The target is a BON domain-containing protein from Actinomycetota, possibly a single domain of it: MTDAPGPYREESLRQALATDPRVMEQELDVSIAGDRVVISGTVPTEDRRAAVTEVARERFPDLQVDNRTIVPTLPASGGEERVT

The starting binder is a nanobody of 125 residues, numbered sequentially rather than by an antibody scheme: QVQLVESGGGVVQTGDSLMLSCTVSGHTSSIFGMGWFRQTPRKQREFVAAIFVPTGKIIYGNSVKGRFTVSRDNAKNMVYLRMNSLKPEDTAVYFCAVNLRLRGSSGPPIFPEYWGQGTQVTVSS

Folding the sequences together gives this model.
């Protein structure tokens, strides 16, 4: 385990998630407790949700990543009014 | 490659204020995070305050929130910690620390990479 206190590590990951091209999400919440890092908030796609886990694992290989981010559910095909 | 030198430590009394300075030299354009940490002989290093360059976000440790202020002077490559309402519990060696960049795929764990030698702050009752 590193010597850096949890708040610095939490914010460092939040900054990384905000600036990594795979994610680019500035409003995610990060919490480190014990041997886990918990990430929550909303991401626009499942690909970006998966990328959140990838970035977190790269930065905290010694912790368990608990990705609790949510991909919003949209009406079919982005809410188009066309009917089949 | 940065070098960090802390100054401003000393002996003060409970309730006093003190300002620490950190001179940052070297390649400062790649700094990602800048912070202050403190350590006593019998405890692990404690986070005090930090500024993150990408967004300008400032964070404080719970034990100092509301009493300490961190700031940066880009023109002088200086980082400051103003400490108000000092208590005996604030007695420690204070370190300035930075990390230069955040890497997404192969770097070490997110934590400060460069540390100063520290400056002693002693708060008498």
């Amino acid at each position: 385990m590193t010597d850096a206190p949890g708040p610095y590590r939490e914010e460092s990951l939040r900054q990384a998630l905000a600036t990594d091209p795979r994610v680019m999400e500035q409003e995610l919440d990060v919490s480190i407790a014990g041997d886990r890092v918990v990430i929550s908030g909303t991401v626009p796609t499942e690909d970006r949700r998966a990328a959140v886990t990838e970035v977190a694992r790269e930065r905290f290989p010694d912790l368990q990543v608990d990705n609790r981010t949510i991909v919003p559910t949209l009406p079919a095909s982005g809410g188009e009014e066309r009917v089949t | 490659q940065v070098q960090l030198v802390e100054s401003g430590g000393g002996v003060v009394q409970t309730g006093d204020s003190l300002m620490l300075s950190c001179t940052v030299s070297g390649h400062t354009s790649s700094i990602f995070g800048m912070g202050w940490f403190r350590q006593t002989p019998r405890k692990q290093r404690e986070f005090v305050a930090a500024i993150f360059v990408p967004t300008g976000k400032i964070i404080y440790g719970n034990s100092v929130k509301g009493r300490f202020t961190v700031s940066r002077d880009n023109a002088k490559n200086m980082v400051y910690l103003r400490m108000n309402s000092l208590k005996p519990e604030d007695t420690a060696v204070y370190f300035c620390a930075v990390n230069l960049r955040l890497r997404g795929s192969s770097g070490p764990p997110i934590f400060p990479e460069y540390w100063g030698q520290g400056t002693q702050v002693t708060v008498s009752s």

The site centres on a helical stretch of the target that presents P7, Y8, E11, S12, Q15 and T19, with E58 and R59 on another helical segment nearby. At the outset, the binder's F37, F47, A50 and F52 gather around the target's Y8, CDR1 and CDR2 lie along the same helix, and CDR3 reaches towards R59. Every structure and effect described here is computed, and none has been confirmed by experiment. Each step alters the best design so far, called the parent.

Where T55→S is made in CDR2, the binder's predicted affinity slips. T55 hydrogen-bonds to the target's Q15 and rests against it, whereas the serine variant cannot be placed on the target with confidence. Serine keeps the hydroxyl, so the missing methyl group may matter, either for packing or for holding that hydroxyl in position. The parent keeps T55.

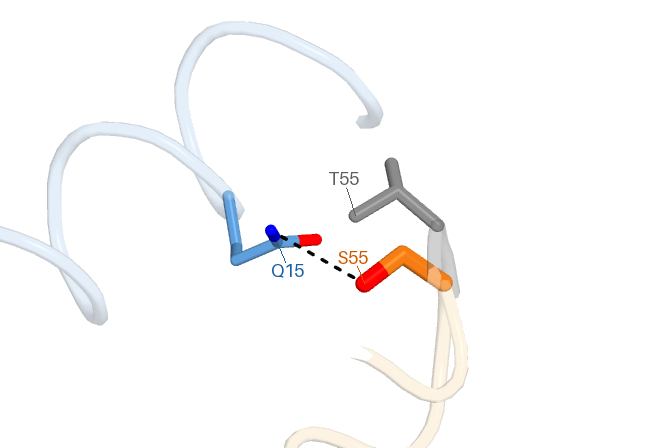
T55→S beside the target's Q15, with the old side chain in gray, the new one in orange and target residues in blue. In every panel, a dashed line is a polar contact in that particular model; only those that persist from model to model count as bonds in the text.

What G107→K does to predicted binding is leave it about as it is. Neither glycine nor lysine at this CDR3 position makes a lasting contact with the target, so the added charge seems to have no partner. The swap is not carried forward.

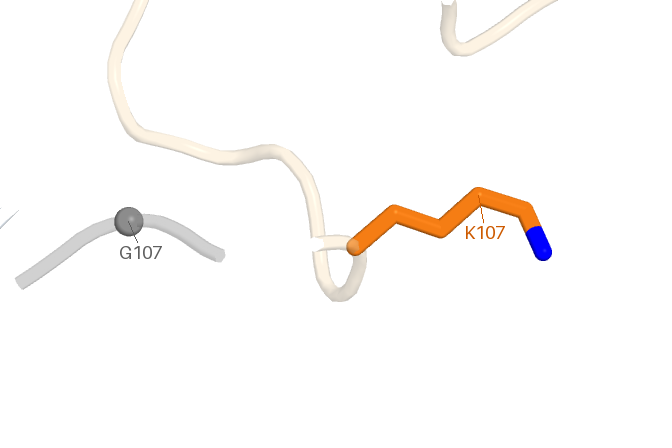
G107→K, with the old binder laid onto the new pose and no target residue close enough to draw.

Carrying N99→T in CDR3, the modelled complex appears more stable than that of the parent. Asparagine already hydrogen-bonds to the target's Y8, and threonine preserves this bond while also pressing against the tyrosine. Its compact, branched side chain probably suits a residue that offers both a polar hydroxyl and an aromatic surface. This design becomes the parent.

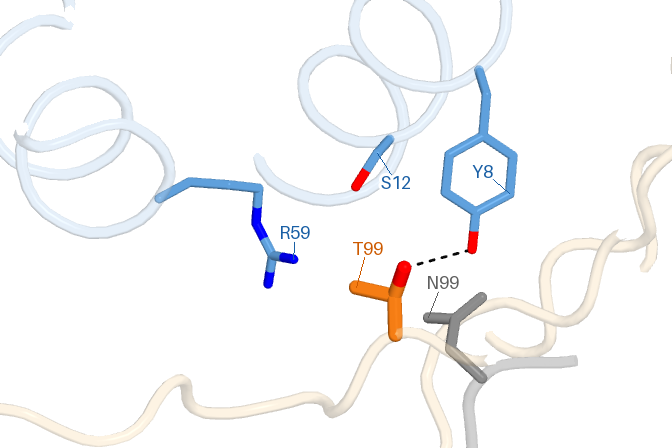
N99→T with the target's Y8, S12 and R59.

The T99→V variant is predicted to bind far less strongly. Threonine's hydrogen bond and packing with the target's Y8 give way to a complex with no reliable arrangement. Valine has almost the same shape but replaces the hydroxyl with a methyl, which suggests that the polar bond is needed and shape alone is insufficient. T99 stays.

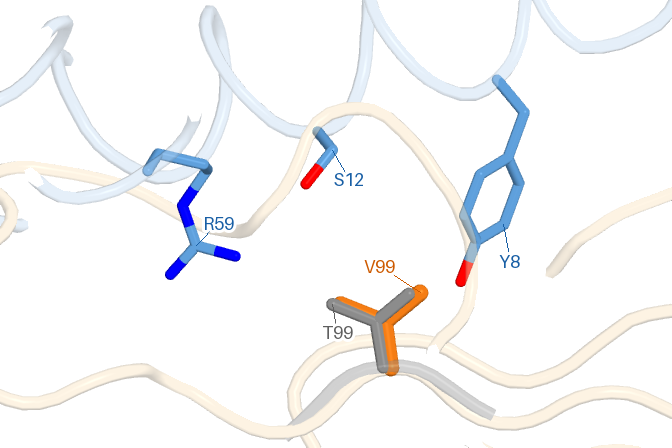
T99→V laid onto the earlier design's pose, with the target's Y8, S12 and R59.

After F52→L and T55→K, both in CDR2, the binder is expected to show a large loss in affinity. In the parent, the F52 ring spans the target's Y8, E11, S12 and Q15, and T55 bonds to Q15, but the variant has no dependable placement. Leucine offers less flat surface, and lysine is long and charged where threonine is compact. Either could be responsible, and both are discarded.

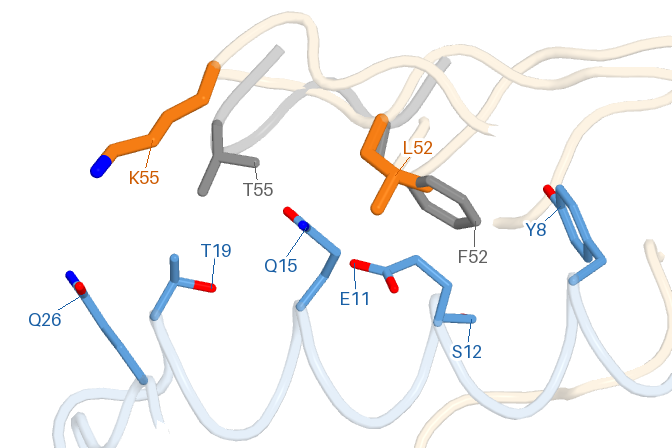
F52→L and T55→K laid onto the earlier design's pose, with the target's Y8, E11, S12, Q15, T19 and Q26.

Where P54→E in CDR2 and I110→R in CDR3 are made together, computed affinity climbs. Glutamate lies against the target's T19, as proline does, and position 110 has no persistent contact in either parent or variant. The new contacts arise elsewhere, with the binder's K57 meeting the target's Q15 and its F111 meeting the target's R59. The loops may be settling differently, although neither swap can be credited separately. Both pass into the new parent.

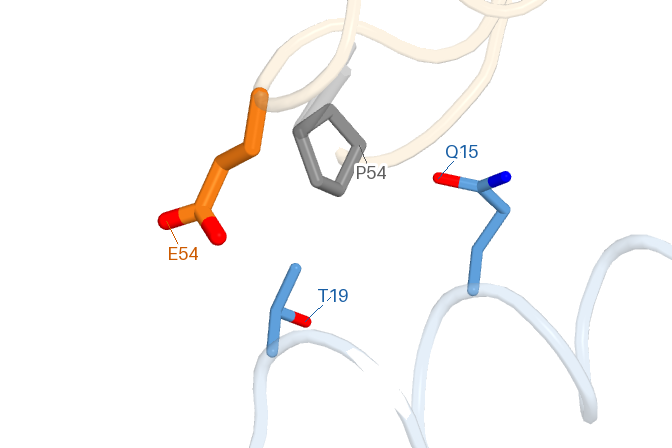
P54→E with the target's Q15 and T19.

What F32→V in CDR1 and T99→L in CDR3 do to predicted binding is weaken it severely. The parent's F32 covers the target's S12, Q15, A16 and R59, while T99 bonds to Y8. With both replaced, the model finds no convincing complex. Leucine, like valine before it, cannot form the bond at 99, so the cost of shrinking F32 cannot be judged separately. The parent is unchanged.

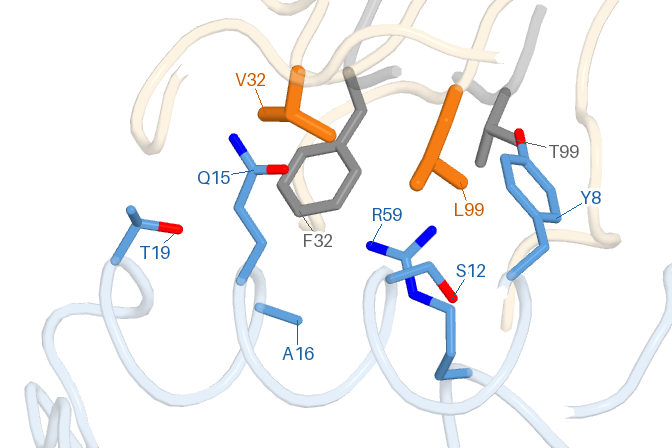
F32→V and T99→L with the target's Y8, S12, Q15, A16, T19 and R59.

Carrying K57→S in CDR2, the modelled complex appears much less stable. Lysine forms a salt bridge with the target's E11 and leans on Q15, whereas serine makes only a hydrogen bond to E11. The binder's F111 also loses its contact with the target's R59. In this parent, a short neutral side chain apparently cannot make up for those losses, and K57 is retained.

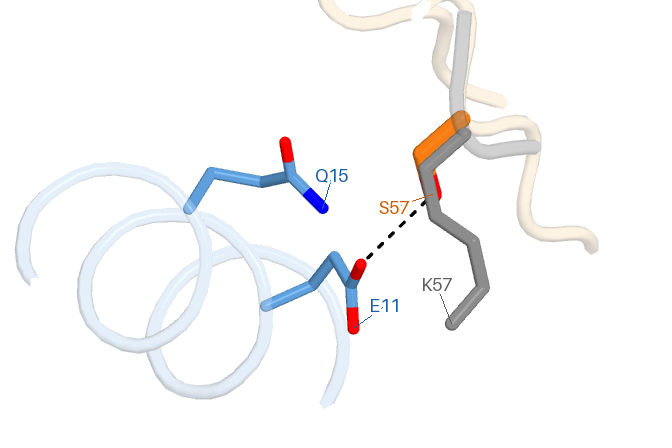
K57→S with the target's E11 and Q15.

The L100→I variant is predicted to bind about as strongly as the parent. This CDR3 residue hydrogen-bonds to the target's R59 through its backbone, which either side chain permits. Elsewhere, the binder's I59 gains contact with the target's Y8, L102 reaches the target's R59, and E113 forms a salt bridge with that arginine, while F32 withdraws from the target's S12 and R59. These changes seem to cancel, and the swap is not kept.

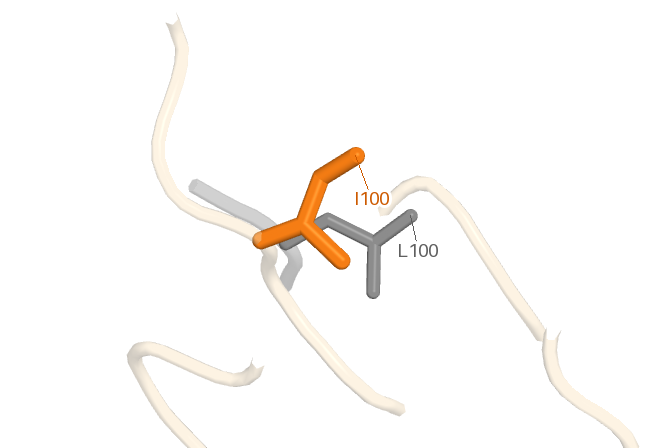
L100→I, with no target residue close enough to draw.

After K57→S and P112→A together, the binder is expected to show a gain in affinity. S57 gives up the lysine's salt bridge but hydrogen-bonds to the target's E11 and Q15, and A112 in CDR3 loses the proline's contact with the target's Y8. The binder also shifts. Its P108 and F111 now meet the target's E58, and E113 pairs with the target's R59, while F32 and L100 let go of that arginine and F111 leaves Y8.

Since K57→S alone is strongly unfavorable in the same parent, P112→A makes the difference here, perhaps by freeing CDR3 from a rigid proline. Its effect without S57 is untested. The pair defines the new parent.

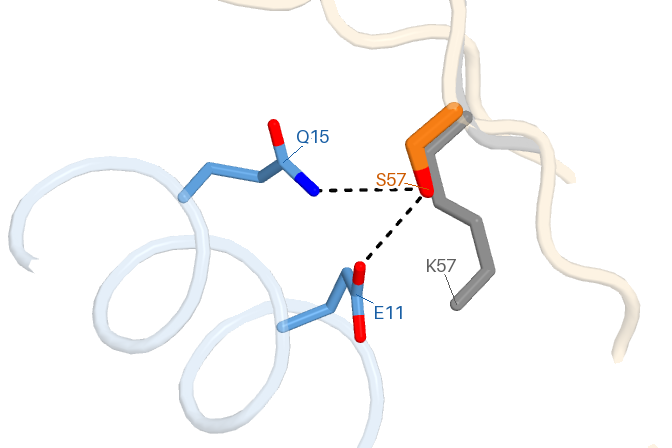
K57→S with the target's E11 and Q15.

Where F111→D is made in CDR3, predicted affinity drops steeply. Phenylalanine lies across the target's E58 and R59. Aspartate still touches R59 and forms a salt bridge with it, but the contact with E58 disappears, as does the bridge from the binder's E113. One ion pair thus replaces another, while a broad ring is lost and a negative charge probably sits near E58. F111 stays.

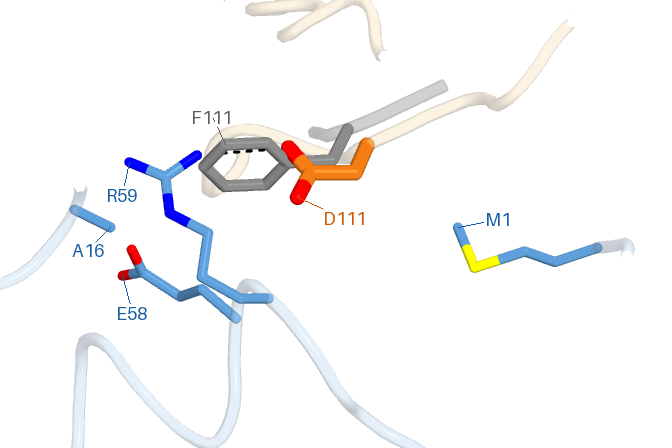
F111→D with the target's M1, A16, E58 and R59.

What T99→Y does to computed binding is weaken it greatly. The parent's hydrogen bond to the target's Y8 is replaced by an uncertain docking of the whole binder. Tyrosine has a hydroxyl, but carries it at the end of a bulky ring, so position 99 seems to need small size as well as polarity. The swap is dropped.

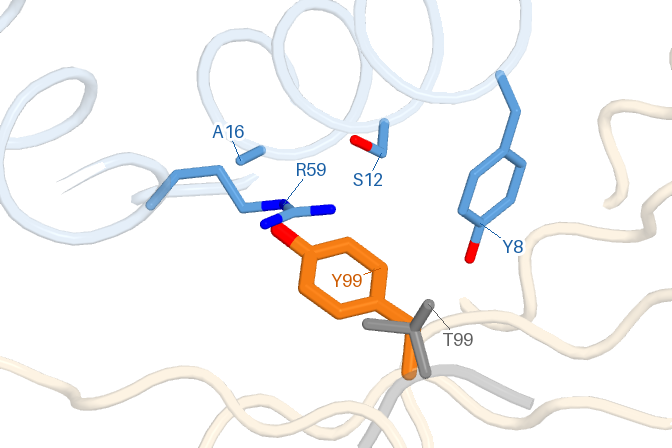
T99→Y with the target's Y8, S12, A16 and R59.

Carrying S57→A, the modelled complex appears about as stable as the parent's. Serine hydrogen-bonds to the target's E11 and Q15, which alanine only grazes. Those bonds evidently add little in this arrangement, possibly because water serves such polar partners equally well. The parent keeps S57.

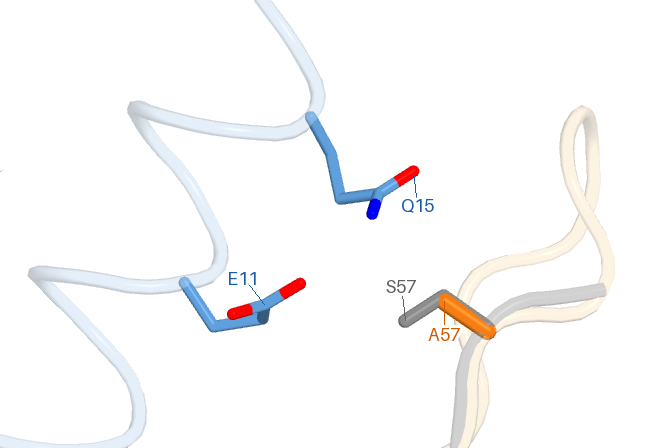
S57→A with the target's E11 and Q15.

The variant combining F32→T and E113→W is predicted to bind far less strongly. It removes the ring that covers the target's S12, Q15 and A16, along with the acid that pairs with the target's R59, and no trustworthy complex emerges. Lost packing, lost charge pairing or the bulk of tryptophan could each contribute. Neither swap is adopted.

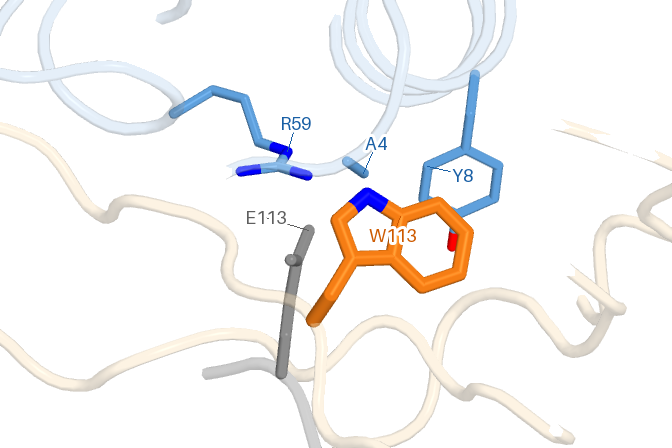
E113→W laid onto the earlier design's pose, with the target's A4, Y8 and R59.

After T55→L and F111→L, the binder is expected to show a large loss in affinity. L55 touches the target's T19 and Q26 instead of bonding to Q15, and the binder's S57 loses its own bond to Q15. L111 retains the target's R59 but no longer reaches E58. Hydrophobic character alone seems not to replace what the original residues supply, though the cost cannot be divided between them. The parent stands.

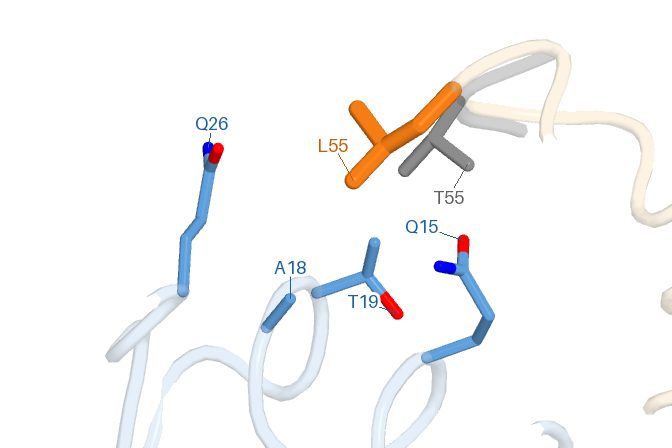
T55→L with the target's Q15, A18, T19 and Q26.

Where P109→S is made in CDR3, predicted affinity is essentially preserved. Proline rests against the target's E58, while serine hydrogen-bonds to it through the backbone, which unlike proline's has an amide hydrogen to donate. The exchange appears even, and it is not carried forward.

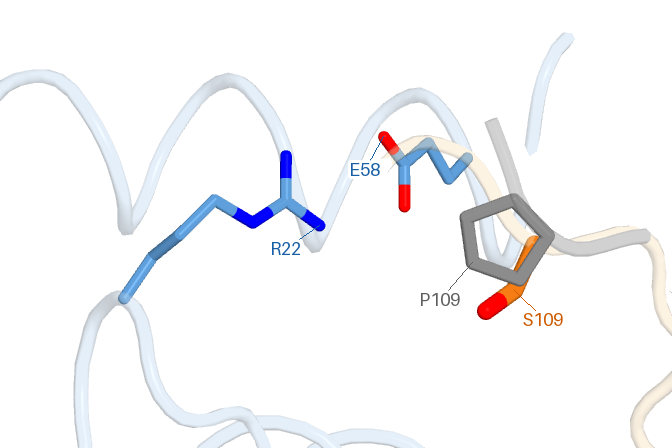
P109→S with the target's R22 and E58.

The best design overall carries P54→E, K57→S, N99→T, I110→R and P112→A. It is predicted to bind far better than the starting nanobody, with moderate confidence in the modelled interface.

Its sequence is: QVQLVESGGGVVQTGDSLMLSCTVSGHTSSIFGMGWFRQTPRKQREFVAAIFVETGSIIYGNSVKGRFTVSRDNAKNMVYLRMNSLKPEDTAVYFCAVTLRLRGSSGPPRFAEYWGQGTQVTVSS

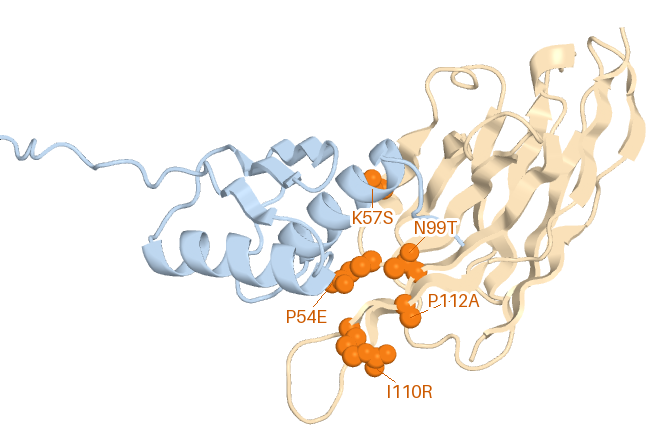
The whole final complex, with the target in pale blue, the binder in pale orange and the side chains that differ from the start as orange spheres.

Against this target, the predictions favor a binder that encloses Y8 and covers the helix that follows it. The binder's F37, F47, A50 and F52 form that enclosure, and position 99 needs a small hydrogen-bonding residue, with threonine the best of those tried. Along the helix, the favored arrangement has T55 bonded to the target's Q15 and aromatic rings at 32 and 52, although those rings are only ever replaced alongside another swap. At the target's E58 and R59, it has phenylalanine at 111 and an acid at 113, the latter likewise not tested alone.

Binder positions 100, 107 and 109 tolerate the swaps tried. Position 57 depends on context, preferring lysine to serine while P112 is present but accepting serine or alanine alongside A112. The predictions argue against a purely hydrophobic or bulky residue at 99, against trimming T55 to serine, and against trading the F111 ring for a salt bridge.